Ranking nanobody variants against the cyclin-dependent kinases regulatory subunit

The target is the cyclin-dependent kinases regulatory subunit.

Target sequence: MSKEEAPNEPTYEDYVERIQYSDKYNDDEWEYRHVILPKKMLKLLPEDYFDPAEPGVLRILSVEEWRQLGITQSMGWEHYEVHAPEPHILLFRREKDFLEKYQALVEAQHKQAEASAPAHAQTNGNK

Starting nanobody, numbered sequentially along the chain: QVQLQESGGGLVQAGGSLRLSCTTSGRTSSLRAVSWFRQAPGEEREFVGAILVRSGSTYYADSVKGRFTISRDNAKNTFYLQMNSLKTEDTAVYYCAASDYPDDIDFEIFYAYWGQGTQVTVSS

Folding the sequences together gives this model.
């Protein structure tokens, strides 16, 4: 009797696994995607994620906030618009050239790290 | 920390087949994608294909579609690249890679974990 009660209820992680991620779509400036939460998941979210003026409607979430609730997607996405008729759907966008900019930034950081390491090695090395 | 180890590379005649293996170990629960990349001598490393860990969905570069298949063995945390109808142009070092993200799977910059590579040589 008692063994049947707990395993049948969805955990938070079960809801995270049910999150649906749309294919990307775009216009001239932006890539877009929407993320569909299970409707019952909304009741498990922190109250401060909601717009105090509109019950049951999410506010714009920060990157930290939507990652913490379990949405998993790569870098550069921002929650940019609230869809009040279907509050379990979050609308995301990313600049179309984000991947080019990000790749260039990582390459620049790698080059800066190499410059620092050789200078340190020269001062401590055999010379 | 996640470790990846490729195996199964070697020499094969054009038209032949090989199966590569990628064994994952460590803290693998965060992984969302496993992919294969390859690098021919003097060329940039290029995407071959990927599998999404949770859904099992697979994706392939156009140059290998219909010839290569990715699969996995959940019991051993092992992912496979079955390569059929091999061409001399498939000669490369093949790498498996893993990502914590289920999107942008063809961009190597988002793969945090890489194997050491295994050589595949296709002779005419």
């Amino acid at each position: 009797m008692s063994k049947e009660e707990a395993p049948n209820e969805p955990t938070y992680e079960d809801y995270v696994e049910r999150i649906q991620y749309s294919d990307k779509y775009n216009d001239d400036e932006w890539e877009y995607r929407h993320v569909i939460l299970p409707k019952k998941m909304l009741k498990l979210l922190p109250e401060d994620y909601f717009d105090p003026a509109e019950p049951g409607v999410l506010r714009i979430l920060s990157v930290e906030e939507w990652r913490q609730l379990g949405i998993t997607q790569s870098m550069g996405w921002e929650h940019y618009e609230v869809h009040a008729p279907e509050p379990h759907i979050l609308l995301f966008r990313r600049e179309k050239d984000f991947l080019e900019k990000y790749q260039a930034l990582v390459e620049a950081q790698h080059k800066q790290a190499e410059a620092s390491a050789p200078a340190h090695a020269q001062t401590n090395g055999n010379k | 920390q996640v470790q990846l180890q490729e195996s199964g590379g070697g020499l094969v005649q054009a038209g032949g087949s090989l199966r590569l293996s990628c064994t994952t170990s460590g803290r693998t629960s965060s992984l969302r994608a496993v992919s294969w990349f390859r690098q021919a001598p003097g060329e940039e490393r290029e995407f071959v294909g990927a599998i999404l860990v949770r859904s099992g969905s697979t994706y392939y570069a156009d140059s290998v579609k219909g010839r290569f298949t990715i699969s996995r063995d959940n019991a051993k945390n092992t992912f496979y690249l079955q390569m059929n109808s091999l061409k001399t142009e498939d000669t490369a070092v093949y790498y498996c890679a893993a990502s914590d993200y289920p999107d942008d799977i063809d961009f190597e910059i988002f793969y945090a974990y890489w194997g050491q590579g295994t050589q595949v040589t296709v002779s005419s």

Every structure and every change in binding described here is computed, not measured.

How would you classify the binder's Phe110→Tyr variant: predicted to enhance affinity, reduce it, or leave it alone?

Result: Affinity-reducing, by prediction. In CDR3, Phe110 rests against the target's Ser74, Met75, Leu99 and Tyr102, whereas the tyrosine variant cannot be placed reliably. This largely nonpolar patch may have little room for an added hydroxyl. The starting design remains the baseline, the best so far, on which each new variant is built.

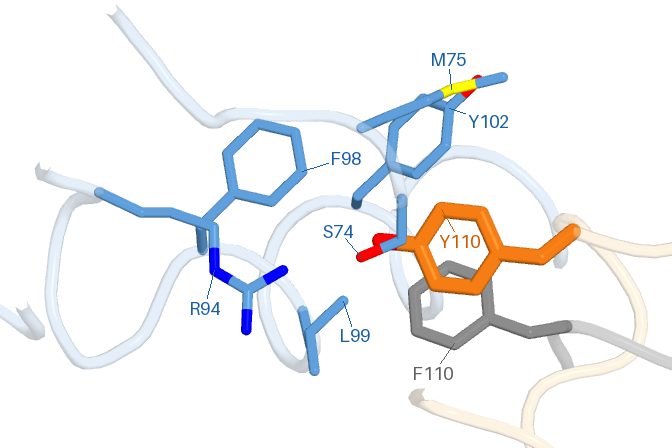
Phe110→Tyr, with the old side chain gray, the new one orange, and target residues including Met75, Leu99 and Tyr102 blue. Here and below, any dashes link polar atoms that lie close in one sampled model; some don't hold up in repeat predictions, and the text doesn't count them.

After Arg32→Thr and Phe110→Tyr together, is the binder expected to hold the target more or less avidly?

Result: Far less avidly, the prediction suggests. Arg32, in CDR1, hydrogen-bonds to the target's Thr72, and the double variant has no dependable bound structure. Since it fares worse than Tyr110 alone, the long arginine probably supplies something that threonine cannot. Neither substitution is kept.

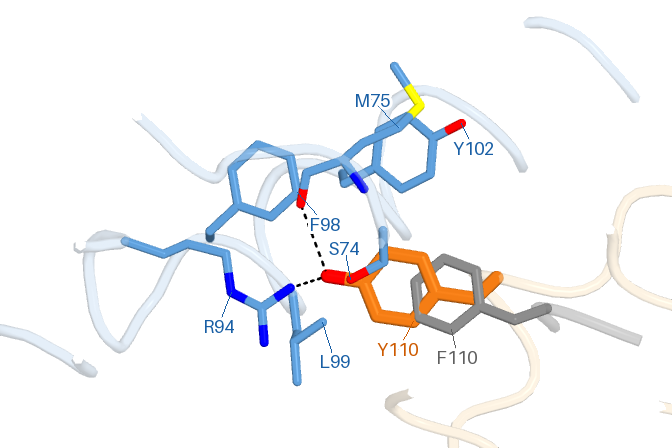
Phe110→Tyr in the double variant, beside target residues including Ser74, Met75 and Leu99.

True or false: the Phe107→Gln variant would outperform the baseline in predicted binding?

Result: True, it is predicted to outperform it. Both side chains at this CDR3 position lie against the target's Leu99, and the binder's Phe110 now also reaches the target's Phe98. An aromatic ring seems unnecessary here, perhaps because glutamine can touch leucine while turning its amide toward water. Gln107 joins the baseline.

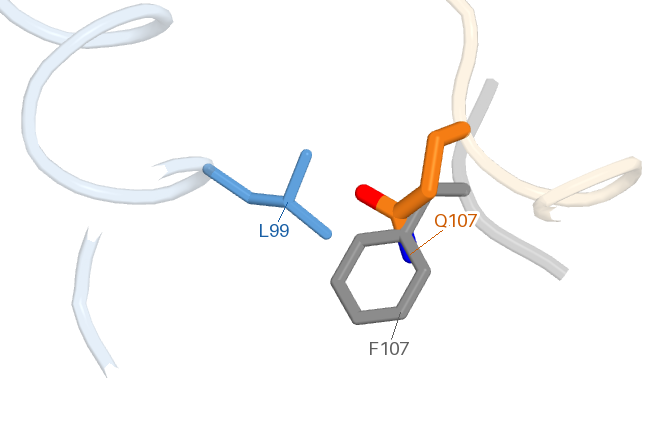
Phe107→Gln beside the target's Leu99.

Can you tell me whether modelled binding gets worse or better with Arg54→Ile?

Result: Worse, most likely. Arg54, in CDR2, only grazes the target's Glu17, as does isoleucine, while the binder's Phe110 loses touch with the target's Phe98. Removing a positive charge near glutamate could cost something in this baseline, but the contacts give no firm explanation. The variant is set aside.

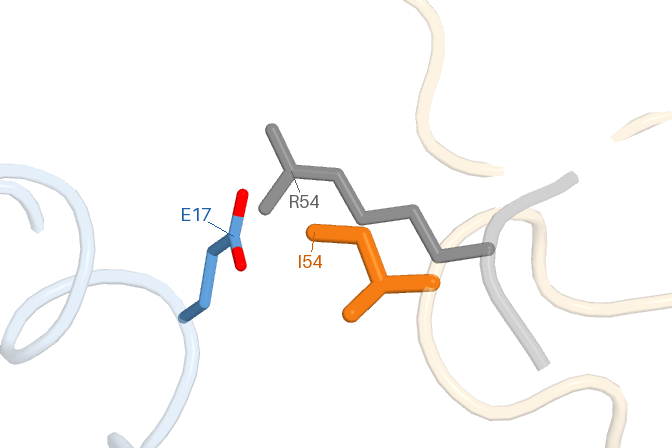
Arg54→Ile beside the target's Glu17.

So if we introduce Asp104→His and Ile109→Leu, does predicted binding go down?

Result: Yes, it drops steeply. Asp104 forms salt bridges with the target's Lys24 and Arg94 and a hydrogen bond with Ser74. Further along CDR3, Ile109 leans on the target's Tyr102, Gln103 and Val106. No trustworthy complex emerges for the variant. Losing the negative charge is a plausible cause, but leucine's different branching could also matter. The baseline stands.

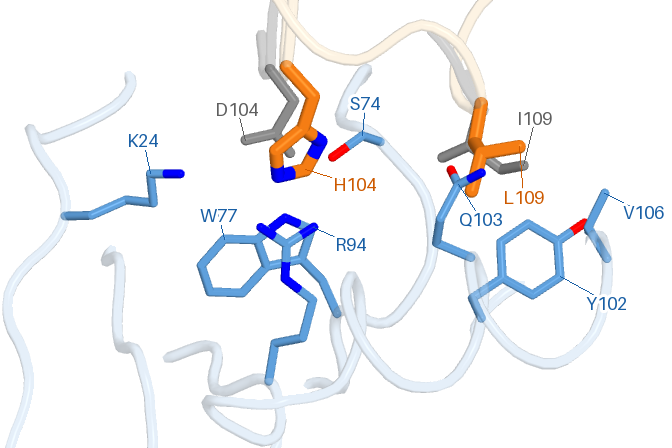
Asp104→His and Ile109→Leu laid onto the baseline's pose, with target residues including Lys24, Arg94 and Tyr102.

Is Phe110→Met predicted to be affinity-enhancing, affinity-reducing or neutral?

Result: Strongly affinity-reducing, as modelled. Phenylalanine spans the target's Ser74, Met75, Phe98 and Leu99, but methionine retains only Met75. The binder shifts, and its Asp104 trades packing against the target's Ser74 for Leu99. Being nonpolar is apparently not enough: a flexible chain seems a poor replacement for a broad, rigid ring. Phe110 stays.

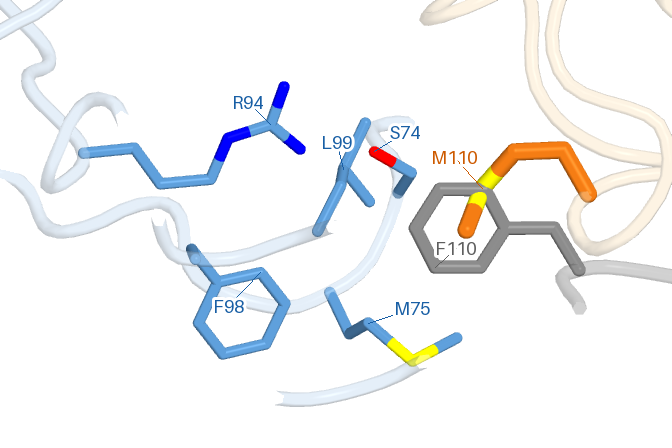
Phe110→Met among the target's Ser74, Met75, Arg94, Phe98 and Leu99.

After Pro102→Ile, should we expect the binder to bind more or less avidly?

Result: More avidly, it seems from the prediction. Pro102, in CDR3, sits against the target's Thr72. Isoleucine instead meets the target's Tyr21, and its backbone hydrogen-bonds to that of Thr72. The binder's Asp103 also gains a hydrogen bond to the target's Trp77, although Phe110 loses its Phe98 contact. Proline has no backbone NH to donate, so the gain may come from the main chain as well as the side chain. Ile102 is carried forward with Gln107.

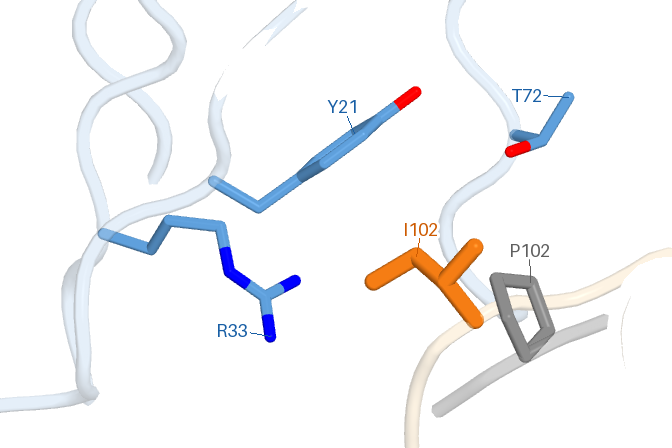
Pro102→Ile with the target's Tyr21, Arg33 and Thr72.

True or false: Ile109→Trp would beat this new baseline in computed binding?

Result: False, it is predicted to fall far short. Isoleucine fits against the target's helical Tyr102 and Gln103 and nearby Val106; with tryptophan, the binder's placement becomes uncertain. The large indole may simply be too bulky for this surface. Ile109 stays.

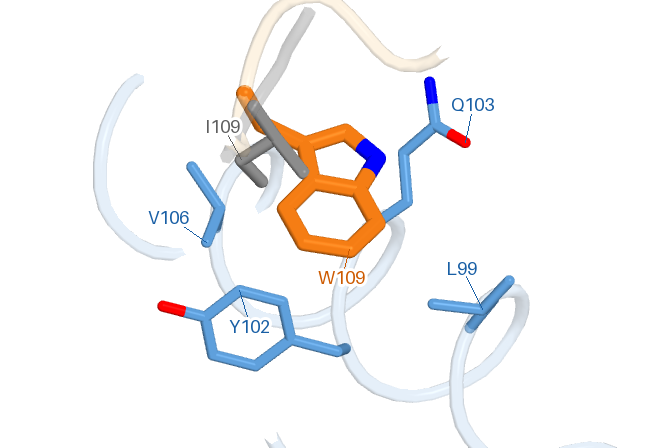
Ile109→Trp laid onto the baseline's pose, with the target's Leu99, Tyr102, Gln103 and Val106.

Would you say predicted binding gets worse or better with Asp103→Leu?

Result: Much worse, most likely. Asp103, in CDR3, forms a salt bridge with the target's Arg33, nestles against Gln73, and hydrogen-bonds to Ser74 and Trp77. The variant yields no convincing bound arrangement. Leucine has a similar branched shape but neither charge nor hydrogen-bond acceptors in its side chain, so it presumably leaves this polar site unsatisfied. Asp103 is retained.

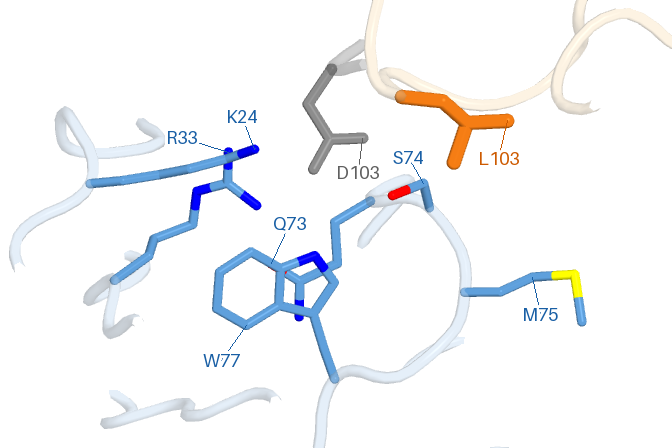
Asp103→Leu laid onto the baseline's pose, with target residues including Arg33, Ser74 and Trp77.

If we make Tyr101→Arg and Asp104→Tyr together, does modelled binding go down?

Result: Yes, it drops a long way. Tyr101, in CDR3, lies along the target's Gln73 and Ser74, while Asp104 pairs with the target's Lys24 and Arg94. The variant's contacts cannot be assigned with confidence. Adding a positive charge and removing a negative one probably suits this basic region poorly, though neither substitution can be blamed alone. Both are dropped.

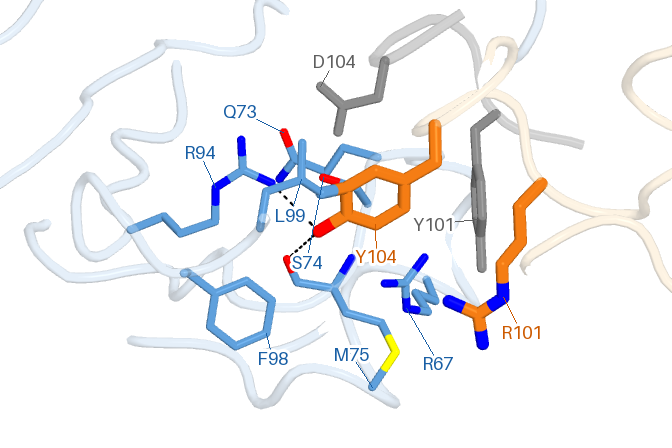
Tyr101→Arg and Asp104→Tyr, with target residues including Gln73, Ser74 and Arg94.

Where would you place Tyr101→Phe for predicted affinity: enhancing, reducing or neutral?

Result: About neutral, as computed. Phenylalanine covers the target's Gln73 and Ser74 just as tyrosine does, which suggests that the hydroxyl adds little. With no clear gain, the baseline keeps Tyr101.

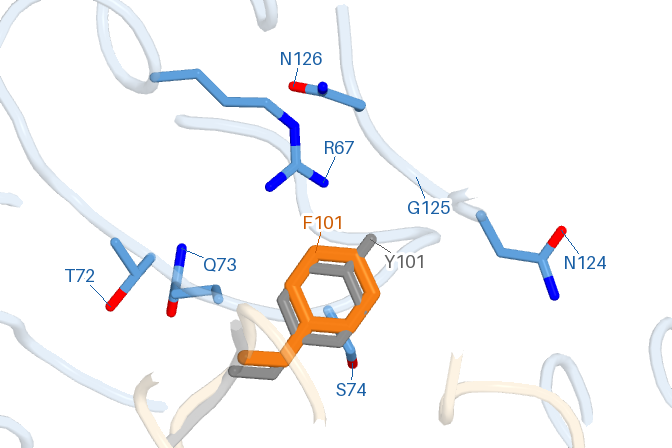
Tyr101→Phe near target residues including Arg67, Thr72, Gln73 and Ser74.

After Asp103→Glu and Phe110→Ala, is binding predicted to be more or less avid?

Result: Far less avid, it appears. The baseline's Asp103 engages the target's Arg33, Ser74 and Trp77, and its Phe110 covers the patch around Met75 and Leu99. The variant finds no reliable position. Glutamate keeps the charge but lengthens the side chain, while alanine removes the ring. Either could hurt, so we cannot tell whether glutamate alone would be tolerated. The baseline is unchanged.

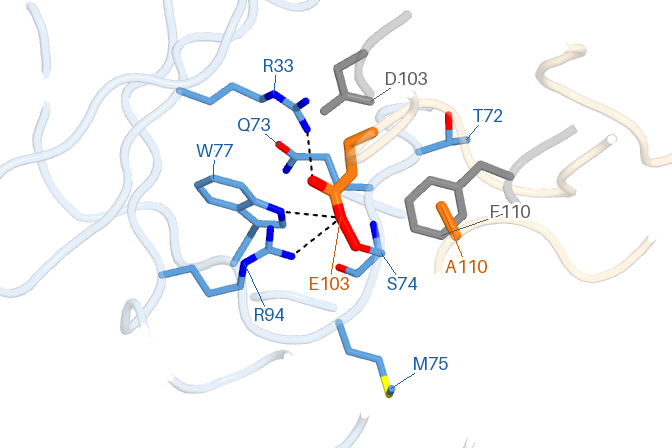
Asp103→Glu and Phe110→Ala, with target residues including Arg33, Ser74, Met75 and Trp77.

True or false: the Tyr101→His variant would be expected to bind better than the baseline?

Result: False, it is expected to do far worse. Yet histidine still touches the target's Gln73 and Ser74, and the binder's Phe110 even regains the target's Phe98. The contacts do not explain the loss. Possibly a smaller, more polar ring serves less well than that of tyrosine or phenylalanine. Tyr101 stays.

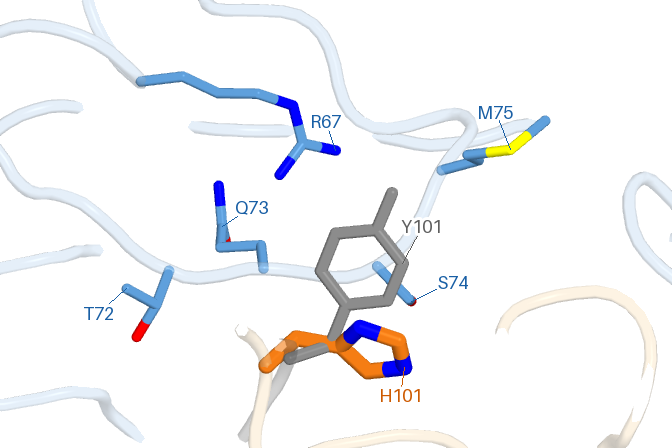
Tyr101→His with the target's Arg67, Thr72, Gln73, Ser74 and Met75.

Can you tell me which way predicted binding moves with Tyr101→Thr, worse or better?

Result: Far worse, in all likelihood. Tyrosine's contact with the target's Gln73 and Ser74 gives way to a complex too uncertain to interpret. Short, branched threonine probably cannot cover that loop as a six-membered aromatic ring does. The baseline again keeps tyrosine.

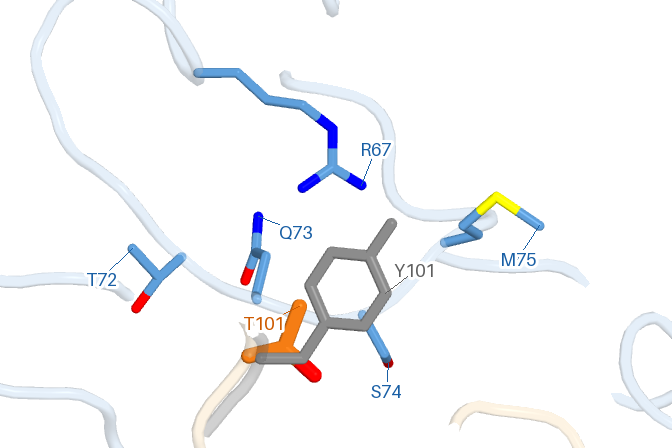
Tyr101→Thr with the target's Arg67, Thr72, Gln73, Ser74 and Met75.

So if we introduce Arg54→Ile with Asp100→Asn, does predicted binding go down?

Result: No, it goes up. In this baseline Arg54 lies against the target's Glu17 and forms a salt bridge with it; isoleucine keeps the contact without the charge. In CDR3, Asp100 and its replacement both merely brush the target's Thr72. These contacts do not account for the gain. It is tempting to credit Asn100, since Arg54→Ile alone does worse, but that comparison uses an earlier baseline, and Asn100 is never tested alone. Both substitutions are kept.

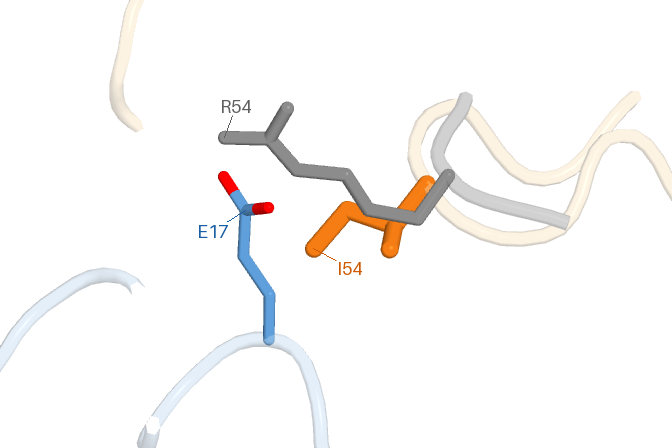
Arg54→Ile in the double variant, beside the target's Glu17.

The best design overall carries Arg54→Ile, Asp100→Asn, Pro102→Ile and Phe107→Gln. It is predicted to bind far better than the start, and its interface is modelled with confidence.

Final sequence: QVQLQESGGGLVQAGGSLRLSCTTSGRTSSLRAVSWFRQAPGEEREFVGAILVISGSTYYADSVKGRFTISRDNAKNTFYLQMNSLKTEDTAVYYCAASNYIDDIDQEIFYAYWGQGTQVTVSS

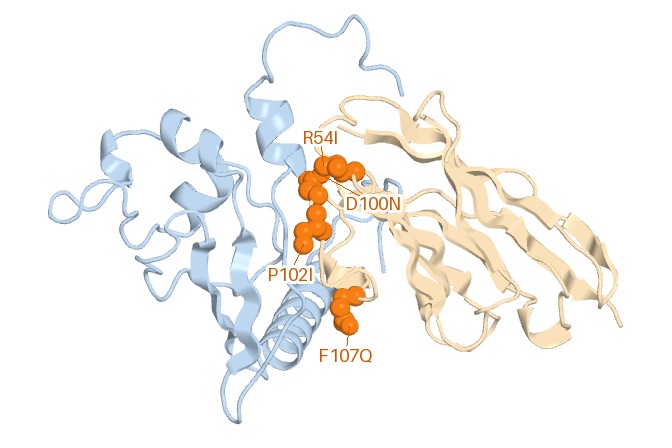
The whole final complex, with the target pale blue, the binder pale orange, and side chains that differ from the start as orange spheres.

What, then, does this target want from a binder? The predictions favor a CDR3 that follows the target's loop from Thr72 to Met75 and reaches the helix bearing Leu99 and Tyr102. On the polar side, they favor aspartates at binder positions 103 and 104, facing the target's Arg33, Lys24 and Arg94, though the case for Asp104 rests on paired substitutions. For packing, they favor tyrosine or phenylalanine at 101, isoleucine at 109 and phenylalanine at 110. Isoleucine is preferred to proline at 102, where the backbone can hydrogen-bond, and glutamine to phenylalanine at 107. Arg32 appears worth keeping, and Ile54 and Asn100 are supported only as a pair.

The predictions argue against removing the negative charges at 103 and 104, placing histidine or threonine at 101, or putting tryptophan at 109. At 110 even conservative substitutions are best avoided, since both tyrosine and methionine lower predicted binding.